The target is peptidyl-tRNA hydrolase from Delphacidae: MDYPWIIKQLALAAVGTIVGYAIGKLAKKTLKNNEEKKQDGEQIDCHIALMINSSLKMGKGKVAAQCGHSVVALMKQTRKVSPHLYEACARGACRMQLYAVDSSDDFKRLKVAANQLSLTNYVVADAGRTQIASGSLTVLGVGPASADVIKQIVAGLPTYK

The starting nanobody, numbered sequentially along its chain: QVQLQESGGGLVQAGGSLTLSCAVSGLTLGILLTGWFRQAPGKEREFVAAILVILERTYYTDSVKGRFTISRDNAKNTVFLQMNSLKPEDTAVYYCAAATEFDKDKVGIGGFYNYWGQGTQVTVSS

This is the structural model for those sequences.
């Protein structure tokens, strides 16, 4: 067995190994991208909770406006940190549920809990131009996040009616 | 992966007070409700008290209302049971329990709870 033949075989094995590694790395990246796209396009676990401070006794129009402000703020944050959840919400795949919070103490606890869970969240403060005192905290928006994580925040809250 | 460790049990005279602690550790994400059950020798395990983790709403069995207080230290992931005006019938092994679901009508049902401690003995002498 001559020496040049052995070197030639080792060189072919090295090239094959390098090519196989590169193909495998590209295939793994492509499969990951396809799985992410499929998840986004079919059934995504995307939930937003809007907690309304019902102790302030806001009228329905005021509540709607405050919820809208909260969702816009959540979307601004989500676009930066979770673009695929942002896109899901933009196409209407995100489920939104409204909850009533009947004490300011509970409202403050929920705000603290959302931060401790590292959930995207936003608290709307009223400017004092309407039915309630200036600087009052009106709506806490949380999400988008999984149903399981949202459940932790909203456990024990009635739906807003 | 969730561990509950009770402490603070012991012997106390009737009319006395005792504080039980339950340290909750491990993967605690998803714990919604923490509570206390007790079991006297030869009796079924019975509900004592529970606390909703985030809202801190409390629930008690009738026989302990006004005597026992459940509370939580958010910073330490620790739940307490303050037991005052203790009676000999409070003698039991006290178990800490935690649930990953919440239903206010099921807080007293042991099968609703996913995680259990090993228990701590409370003995109330006359």
């Amino acid at each position: 067995m001559d020496y040049p033949w052995i070197i030639k075989q080792l060189a072919l094995a090295a090239v094959g190994t390098i090519v196989g590694y590169a193909i495998g790395k590209l295939a793994k990246k492509t499969l990951k991208n396809n799985e992410e796209k499929k998840q986004d396009g079919e059934q995504i676990d995307c939930h937003i909770a809007l907690m309304i401070n019902s102790s302030l006794k806001m009228g329905k129009g005021k509540v709607a406006a405050q919820c809208g402000h909260s969702v816009v703020a959540l979307m601004k944050q989500t676009r930066k940190v979770s673009p695929h959840l942002y896109e899901a919400c933009a196409r209407g795949a995100c489920r939104m549920q409204l909850y009533a919070v009947d004490s300011s103490d509970d409202f403050k606890r929920l705000k603290v809990a959302a931060n401790q869970l590292s959930l995207t969240n936003y608290v709307v403060a009223d400017a004092g131009r309407t039915q309630i005192a200036s600087g009052s905290l009106t709506v806490l928006g949380v999400g988008p996040a999984s149903a399981d994580v949202i459940k932790q925040i909203v456990a024990g809250l009635p739906t807003y009616k | 992966q969730v561990q509950l460790q009770e402490s603070g049990g012991g012997l106390v005279q009737a009319g006395g007070s005792l504080t039980l602690s339950c340290a909750v550790s491990g993967l605690t994400l998803g714990i919604l409700l923490t509570g206390w059950f007790r079991q006297a020798p030869g009796k079924e395990r019975e509900f004592v008290a529970a606390i909703l983790v985030i809202l801190e709403r409390t629930y008690y069995t009738d026989s302990v209302k006004g005597r026992f207080t459940i509370s939580r230290d958010n910073a330490k992931n620790t739940v307490f049971l303050q037991m005052n005006s203790l009676k000999p019938e409070d003698t039991a092994v006290y178990y800490c329990a935690a649930a990953t679901e919440f239903d206010k009508d099921k807080v007293g049902i042991g099968g609703f709870y996913n995680y259990w401690g090993q228990g701590t003995q409370v003995t109330v002498s006359s």

Every structure and every effect on binding described here is predicted by computation, not measured.

What comes of valine in place of the nanobody's Ile54, which rests against target Ala113 and Ile153?

The variant ranks higher and becomes the incumbent, the design on which later changes build. Valine, one carbon smaller, keeps the contact with Ala113 but not Ile153. The contacts do not explain the gain.

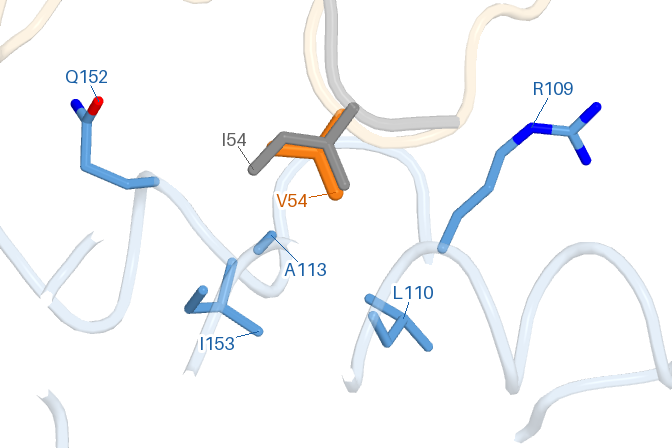
Valine (orange) in place of Ile54 (gray), with target residues including Ala113 and Ile153 in blue. Each close-up shows one of several predicted models, with close polar atoms joined by dashes; the text follows the consensus of the predictions, so the two can differ.

Arg57 forms a salt bridge with target Asp106 and a hydrogen bond to the backbone of target Gly156. How does leucine fare in its place?

The modelled interaction gets much weaker, so arginine stays. Leucine only grazes Gly156, Leu29 comes off target Gln152, and Glu56 loses its salt bridge to target Arg109. The likely cause is that a hydrocarbon side chain cannot replace arginine's polar bonds.

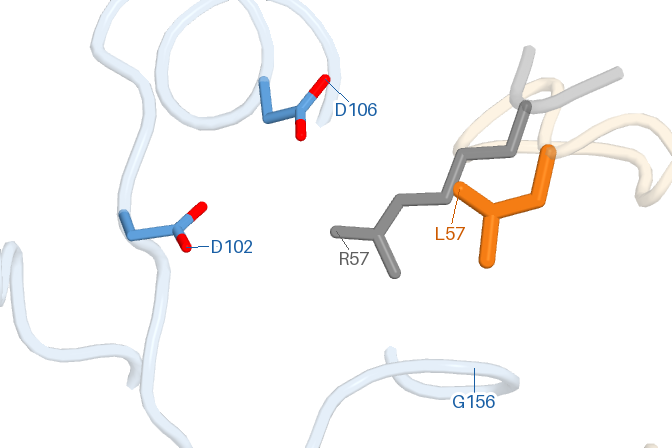
Leucine in place of Arg57, with target Asp106 and Gly156.

What about valine in place of Ile31, which has no steady target contact, glutamine in place of Val54, which touches target Ala113, and glycine in place of Glu56, which pairs with target Arg109?

This variant ranks far lower and is dropped. Val31 and Leu29 gain backbone hydrogen bonds to target Gln152, and Gln54 touches Ala113 and Gln152, but Gly56 hardly reaches Arg109. Losing that salt bridge may outweigh the gains.

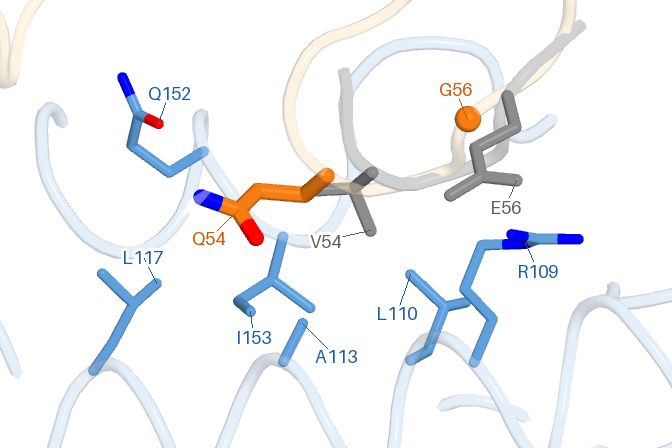
Glutamine in place of Val54 and glycine in place of Glu56, with target Arg109, Ala113 and Gln152.

Gly30 makes a backbone hydrogen bond to target Gln152, and Leu32 lies against target Lys151 and Gln152. What happens with arginine in place of Gly30 and valine in place of Leu32?

The modelled interaction gets stronger, and both changes are kept. Arg30 forms a salt bridge with target Asp148, while Val32 adds target Ala155, which Phe102 gives up. Thr28 and Ile31 now make backbone hydrogen bonds to Gln152. Either the charge pairing or a better seated CDR1 loop could be responsible.

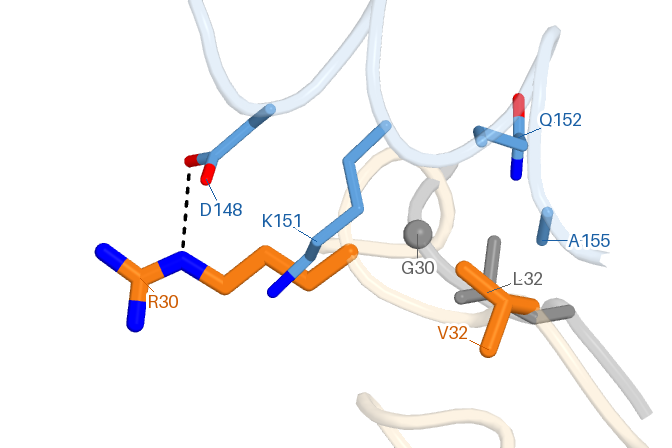
Arginine in place of Gly30 and valine in place of Leu32, with target Asp148, Lys151, Gln152 and Ala155.

In this incumbent, Ile31 bonds to target Gln152, Val54 touches target Ala113, Gln152 and Ile153, and Glu56 only brushes target Arg109. How do valine in place of Ile31, glutamine in place of Val54 and glycine in place of Glu56 fare here?

They rank higher and join the incumbent. Val31 keeps the backbone bond, Gln54 adds a hydrogen bond to Gln152, and Leu55 gains a backbone bond to Arg109. Glu56 no longer has a salt bridge to lose, which may be why the same changes now help.

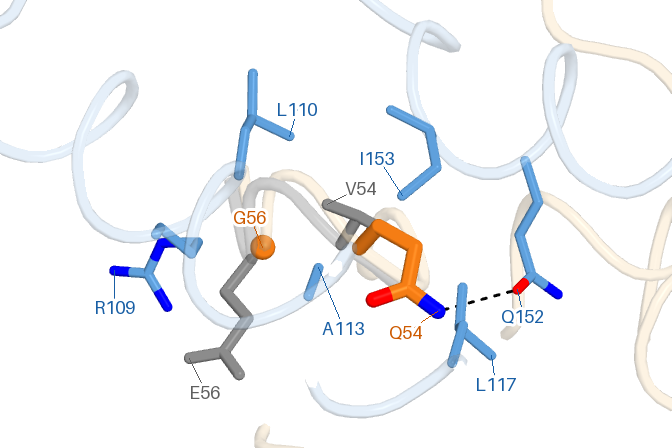
Glutamine in place of Val54 and glycine in place of Glu56, with target Arg109, Gln152 and Ile153.

Thr28 bonds to target Gln152, Leu29 skims the nearby surface, and Glu101 pairs with target Lys151. What follows from methionine in place of Thr28, phenylalanine in place of Leu29 and arginine in place of Glu101?

The result ranks far below the incumbent. Met28 and Phe29 both make backbone bonds to Gln152, and Phe29 leans on target Asp148, but Arg101 finds no steady partner. Putting a positive charge near Lys151 is a plausible cause, though it is not tested alone.

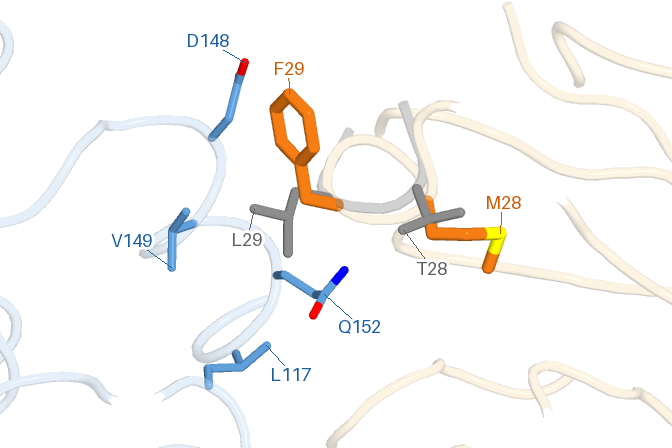
Methionine in place of Thr28 and phenylalanine in place of Leu29, with target Asp148 and Gln152.

Val31 makes a backbone bond to target Gln152, and Val53 sits against the same residue. What about tyrosine in place of Val31 and threonine in place of Val53?

The modelled interaction weakens sharply, and both valines stay. Tyr31 scarcely meets Gln152, Thr53 has no lasting contact, and Gln54 loses its hydrogen bond. Added bulk or polarity seems to disturb the fit around Gln152.

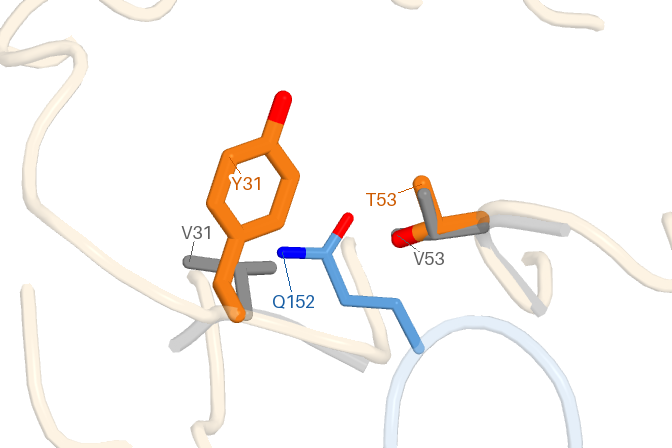
Tyrosine in place of Val31 and threonine in place of Val53, with target Gln152.

Leu52, Glu101 and Phe102 meet target Ala155, Lys151 and Gly156, respectively. What is the effect of tyrosine in place of Leu52 and isoleucine in place of both Glu101 and Phe102?

The variant ranks far lower and is discarded. It cannot be placed reliably on the target, so its contacts are unknown. Removing the charge that pairs with Lys151 may contribute.

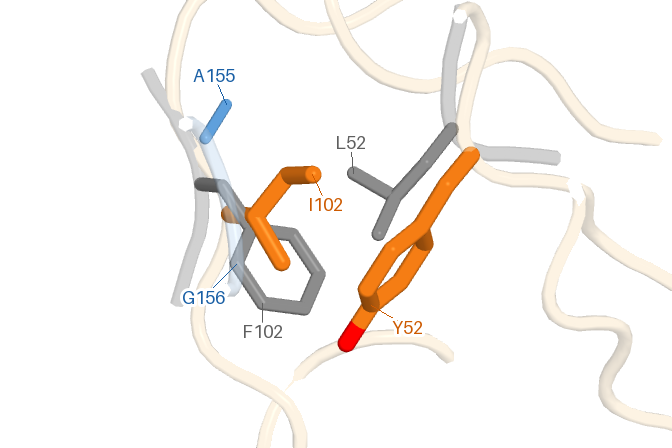
Tyrosine in place of Leu52 and isoleucine in place of Phe102, with target Ala155 and Gly156.

Arg30 by now only grazes target Asp148, while Gln54 touches target Ala113 and Ile153 and bonds to target Gln152. How do proline in place of Arg30 and isoleucine in place of Gln54 compare?

They rank far lower, leaving the incumbent unchanged. Pro30 rests on Asp148, Ile54 retains only Ala113, and Thr28, Leu52 and Val53 lose contacts. The missing amide or proline's rigid backbone could each loosen the fit.

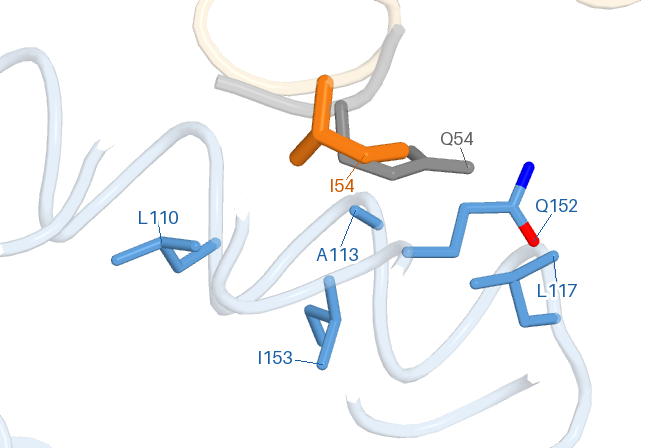
Isoleucine in place of Gln54, with target Ala113, Gln152 and Ile153.

What does histidine do in place of Arg57, the partner of target Asp106 and Gly156?

The ranking is about level, and the incumbent stands. His57 lies against Asp106 and hydrogen-bonds to it, without the bond to Gly156. This suggests that another polar contact with Asp106 can stand in for the salt bridge.

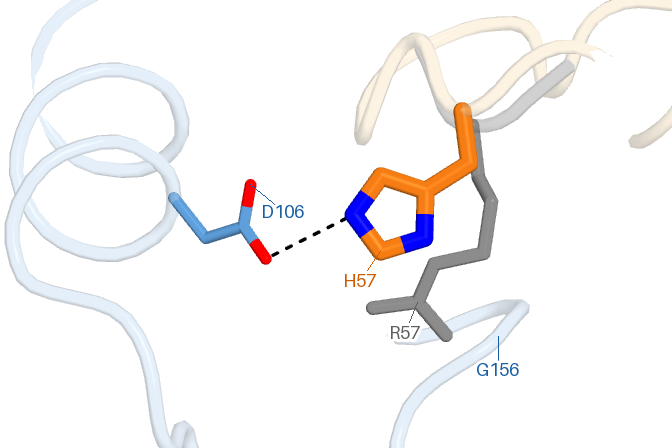
Histidine in place of Arg57, with target Asp106 and Gly156.

Val32 touches target Lys151, Gln152 and Ala155, and Arg57 bonds to target Asp106 and Gly156. What about asparagine in place of Val32 and phenylalanine in place of Arg57?

The modelled interaction gets far weaker, and neither change is kept. No reliable arrangement of the complex emerges. Phenylalanine cannot hydrogen-bond to Asp106 as histidine does, and asparagine makes a nonpolar contact polar, so either might be at fault.

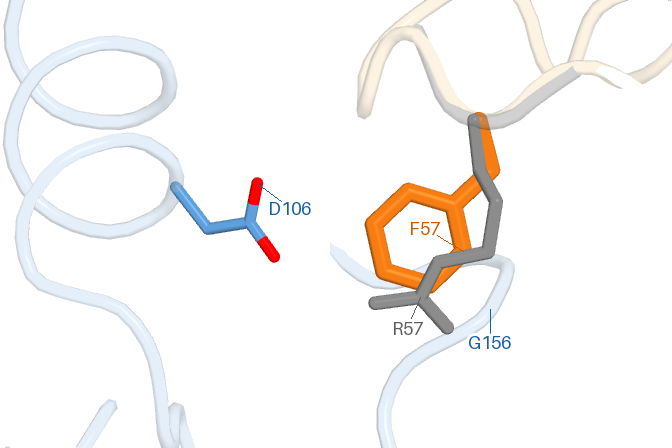
Phenylalanine in place of Arg57, overlaid on the incumbent's pose, with target Asp106 and Gly156.

And glycine in place of Arg57, facing those same target residues, Asp106 and Gly156?

It ranks far lower, so arginine remains. Gly57 makes no steady contact, and Val32 and Gln54 come away from target Gln152, although Leu29 gains a backbone bond there. Losing the polar hold on Asp106 appears to unsettle other parts of the interface.

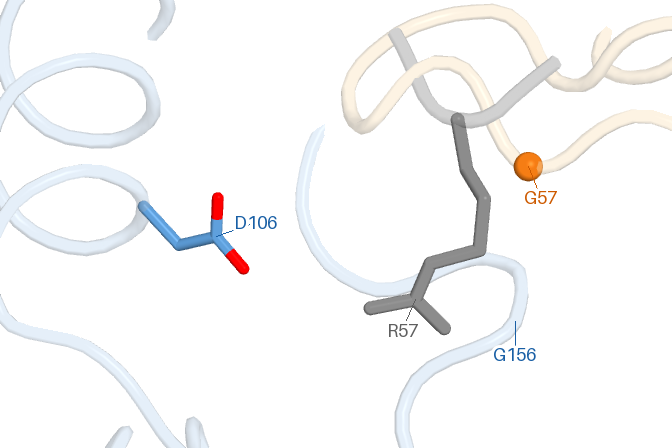
Glycine in place of Arg57, with target Asp106 and Gly156.

Arg30 brushes target Asp148, Val32 covers target Lys151, Gln152 and Ala155, and Gln54 bonds to Gln152. What comes of serine in place of Arg30, leucine in place of Val32 and valine in place of Gln54?

The modelled interaction is much weaker than the incumbent's. Ser30 skims Gln152, Leu32 misses Ala155, and Val54 touches only target Ala113. Thr28 and Thr100 lose backbone bonds, while Leu29 gains one. A poorer fit around Lys151 and Gln152 probably matters, but no single change can be blamed.

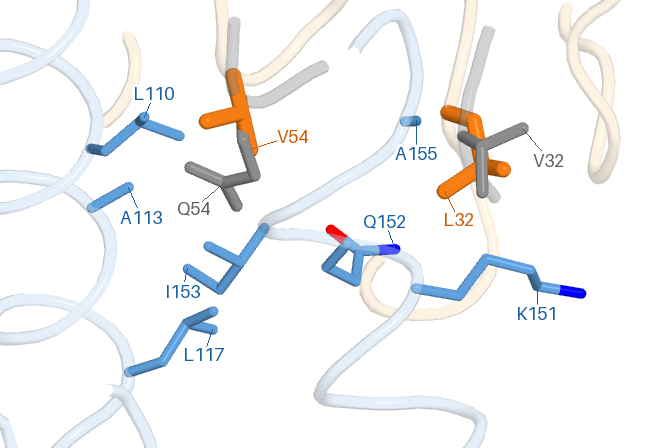
Leucine in place of Val32 and valine in place of Gln54, with target Ala113, Lys151, Gln152 and Ala155.

Leu52 touches target Ala155, and Leu55 lies among target Asp106, Leu110, Gly156 and Leu157. How do aspartate in place of Leu52 and isoleucine in place of Leu55 fare?

The pair ranks far lower and is set aside. Its position on the target is uncertain. A charge beside Ala155 may be costly to bury, and isoleucine, which branches nearer the backbone, may not fit where leucine does.

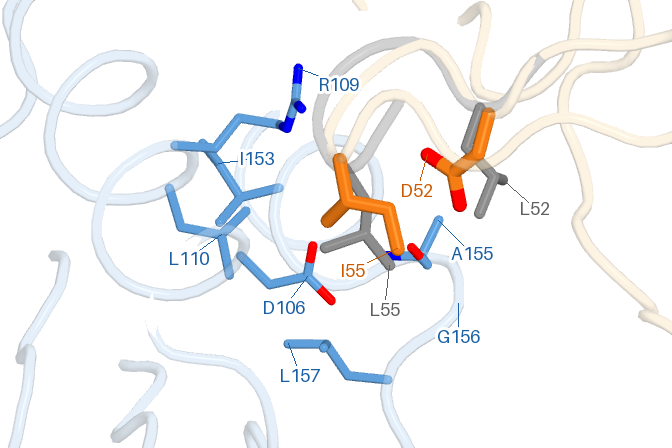
Aspartate in place of Leu52 and isoleucine in place of Leu55, overlaid on the incumbent's pose, with target Leu110, Ala155 and Leu157.

Thr28 and Gln54 both hydrogen-bond to target Gln152. What happens with tyrosine in place of Thr28 and histidine in place of Gln54?

The modelled interaction gets weaker, and the incumbent holds. Both bonds survive, and His54 even reaches target Leu117, so the contacts leave the decline unexplained.

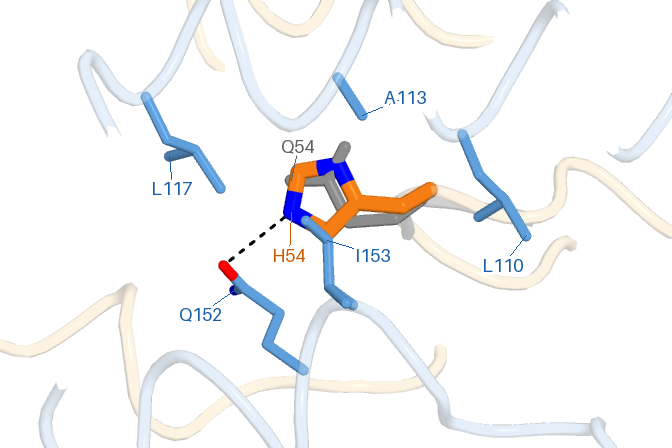
Histidine in place of Gln54, with target Ala113, Leu117, Gln152 and Ile153.

Val32 meets target Lys151, Gln152 and Ala155, Glu101 pairs with Lys151, and Phe102 rests on target Gly156. What about alanine in place of both Val32 and Glu101, with tyrosine in place of Phe102?

This variant ranks far lower and is not kept. It has no dependable placement on the target. Less nonpolar surface at position 32 and no charge at 101 are possible causes, as is tyrosine's added hydroxyl.

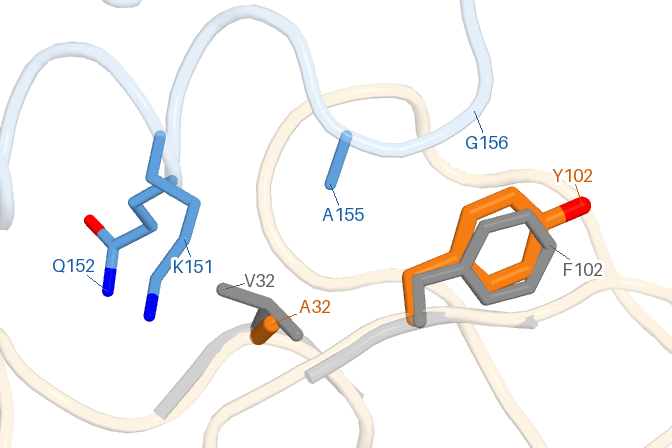
Alanine in place of Val32 and tyrosine in place of Phe102, overlaid on the incumbent's pose, with target Lys151, Gln152, Ala155 and Gly156.

Which design is best overall?

It is the incumbent carrying Arg30, Val31, Val32, Gln54 and Gly56, which ranks far higher than the start and has a confidently predicted interface: QVQLQESGGGLVQAGGSLTLSCAVSGLTLRVVLTGWFRQAPGKEREFVAAILVQLGRTYYTDSVKGRFTISRDNAKNTVFLQMNSLKPEDTAVYYCAAATEFDKDKVGIGGFYNYWGQGTQVTVSS

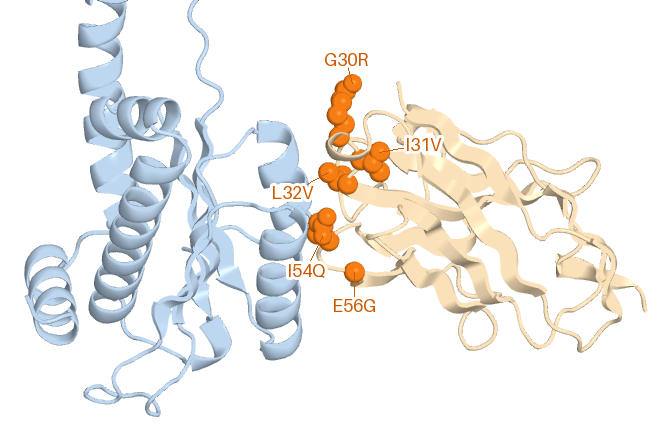
The final complex, with the target pale blue, the nanobody pale orange and side chains that differ from the start as orange spheres.

What does this target want from a binder?

The predictions favor surrounding target Gln152, with backbone hydrogen bonds from nanobody positions 28 and 31, compact valines at 32 and 53, and glutamine at 54. They favor nonpolar cover nearby: Leu52 on target Ala155, Phe102 on target Gly156, and Leu55 against target Leu110 and Leu157. Position 57 needs a polar partner for target Asp106, arginine or histidine, and glutamate at 101 appears to suit target Lys151.

The clearest things to avoid are leucine and glycine at 57. Grouped changes also argue, less firmly, against removing the acid at 101, putting a charge at 52 or crowding Gln152. More contacts do not guarantee stronger predicted binding, and changes that rank lower in one design can rank higher once other residues have changed.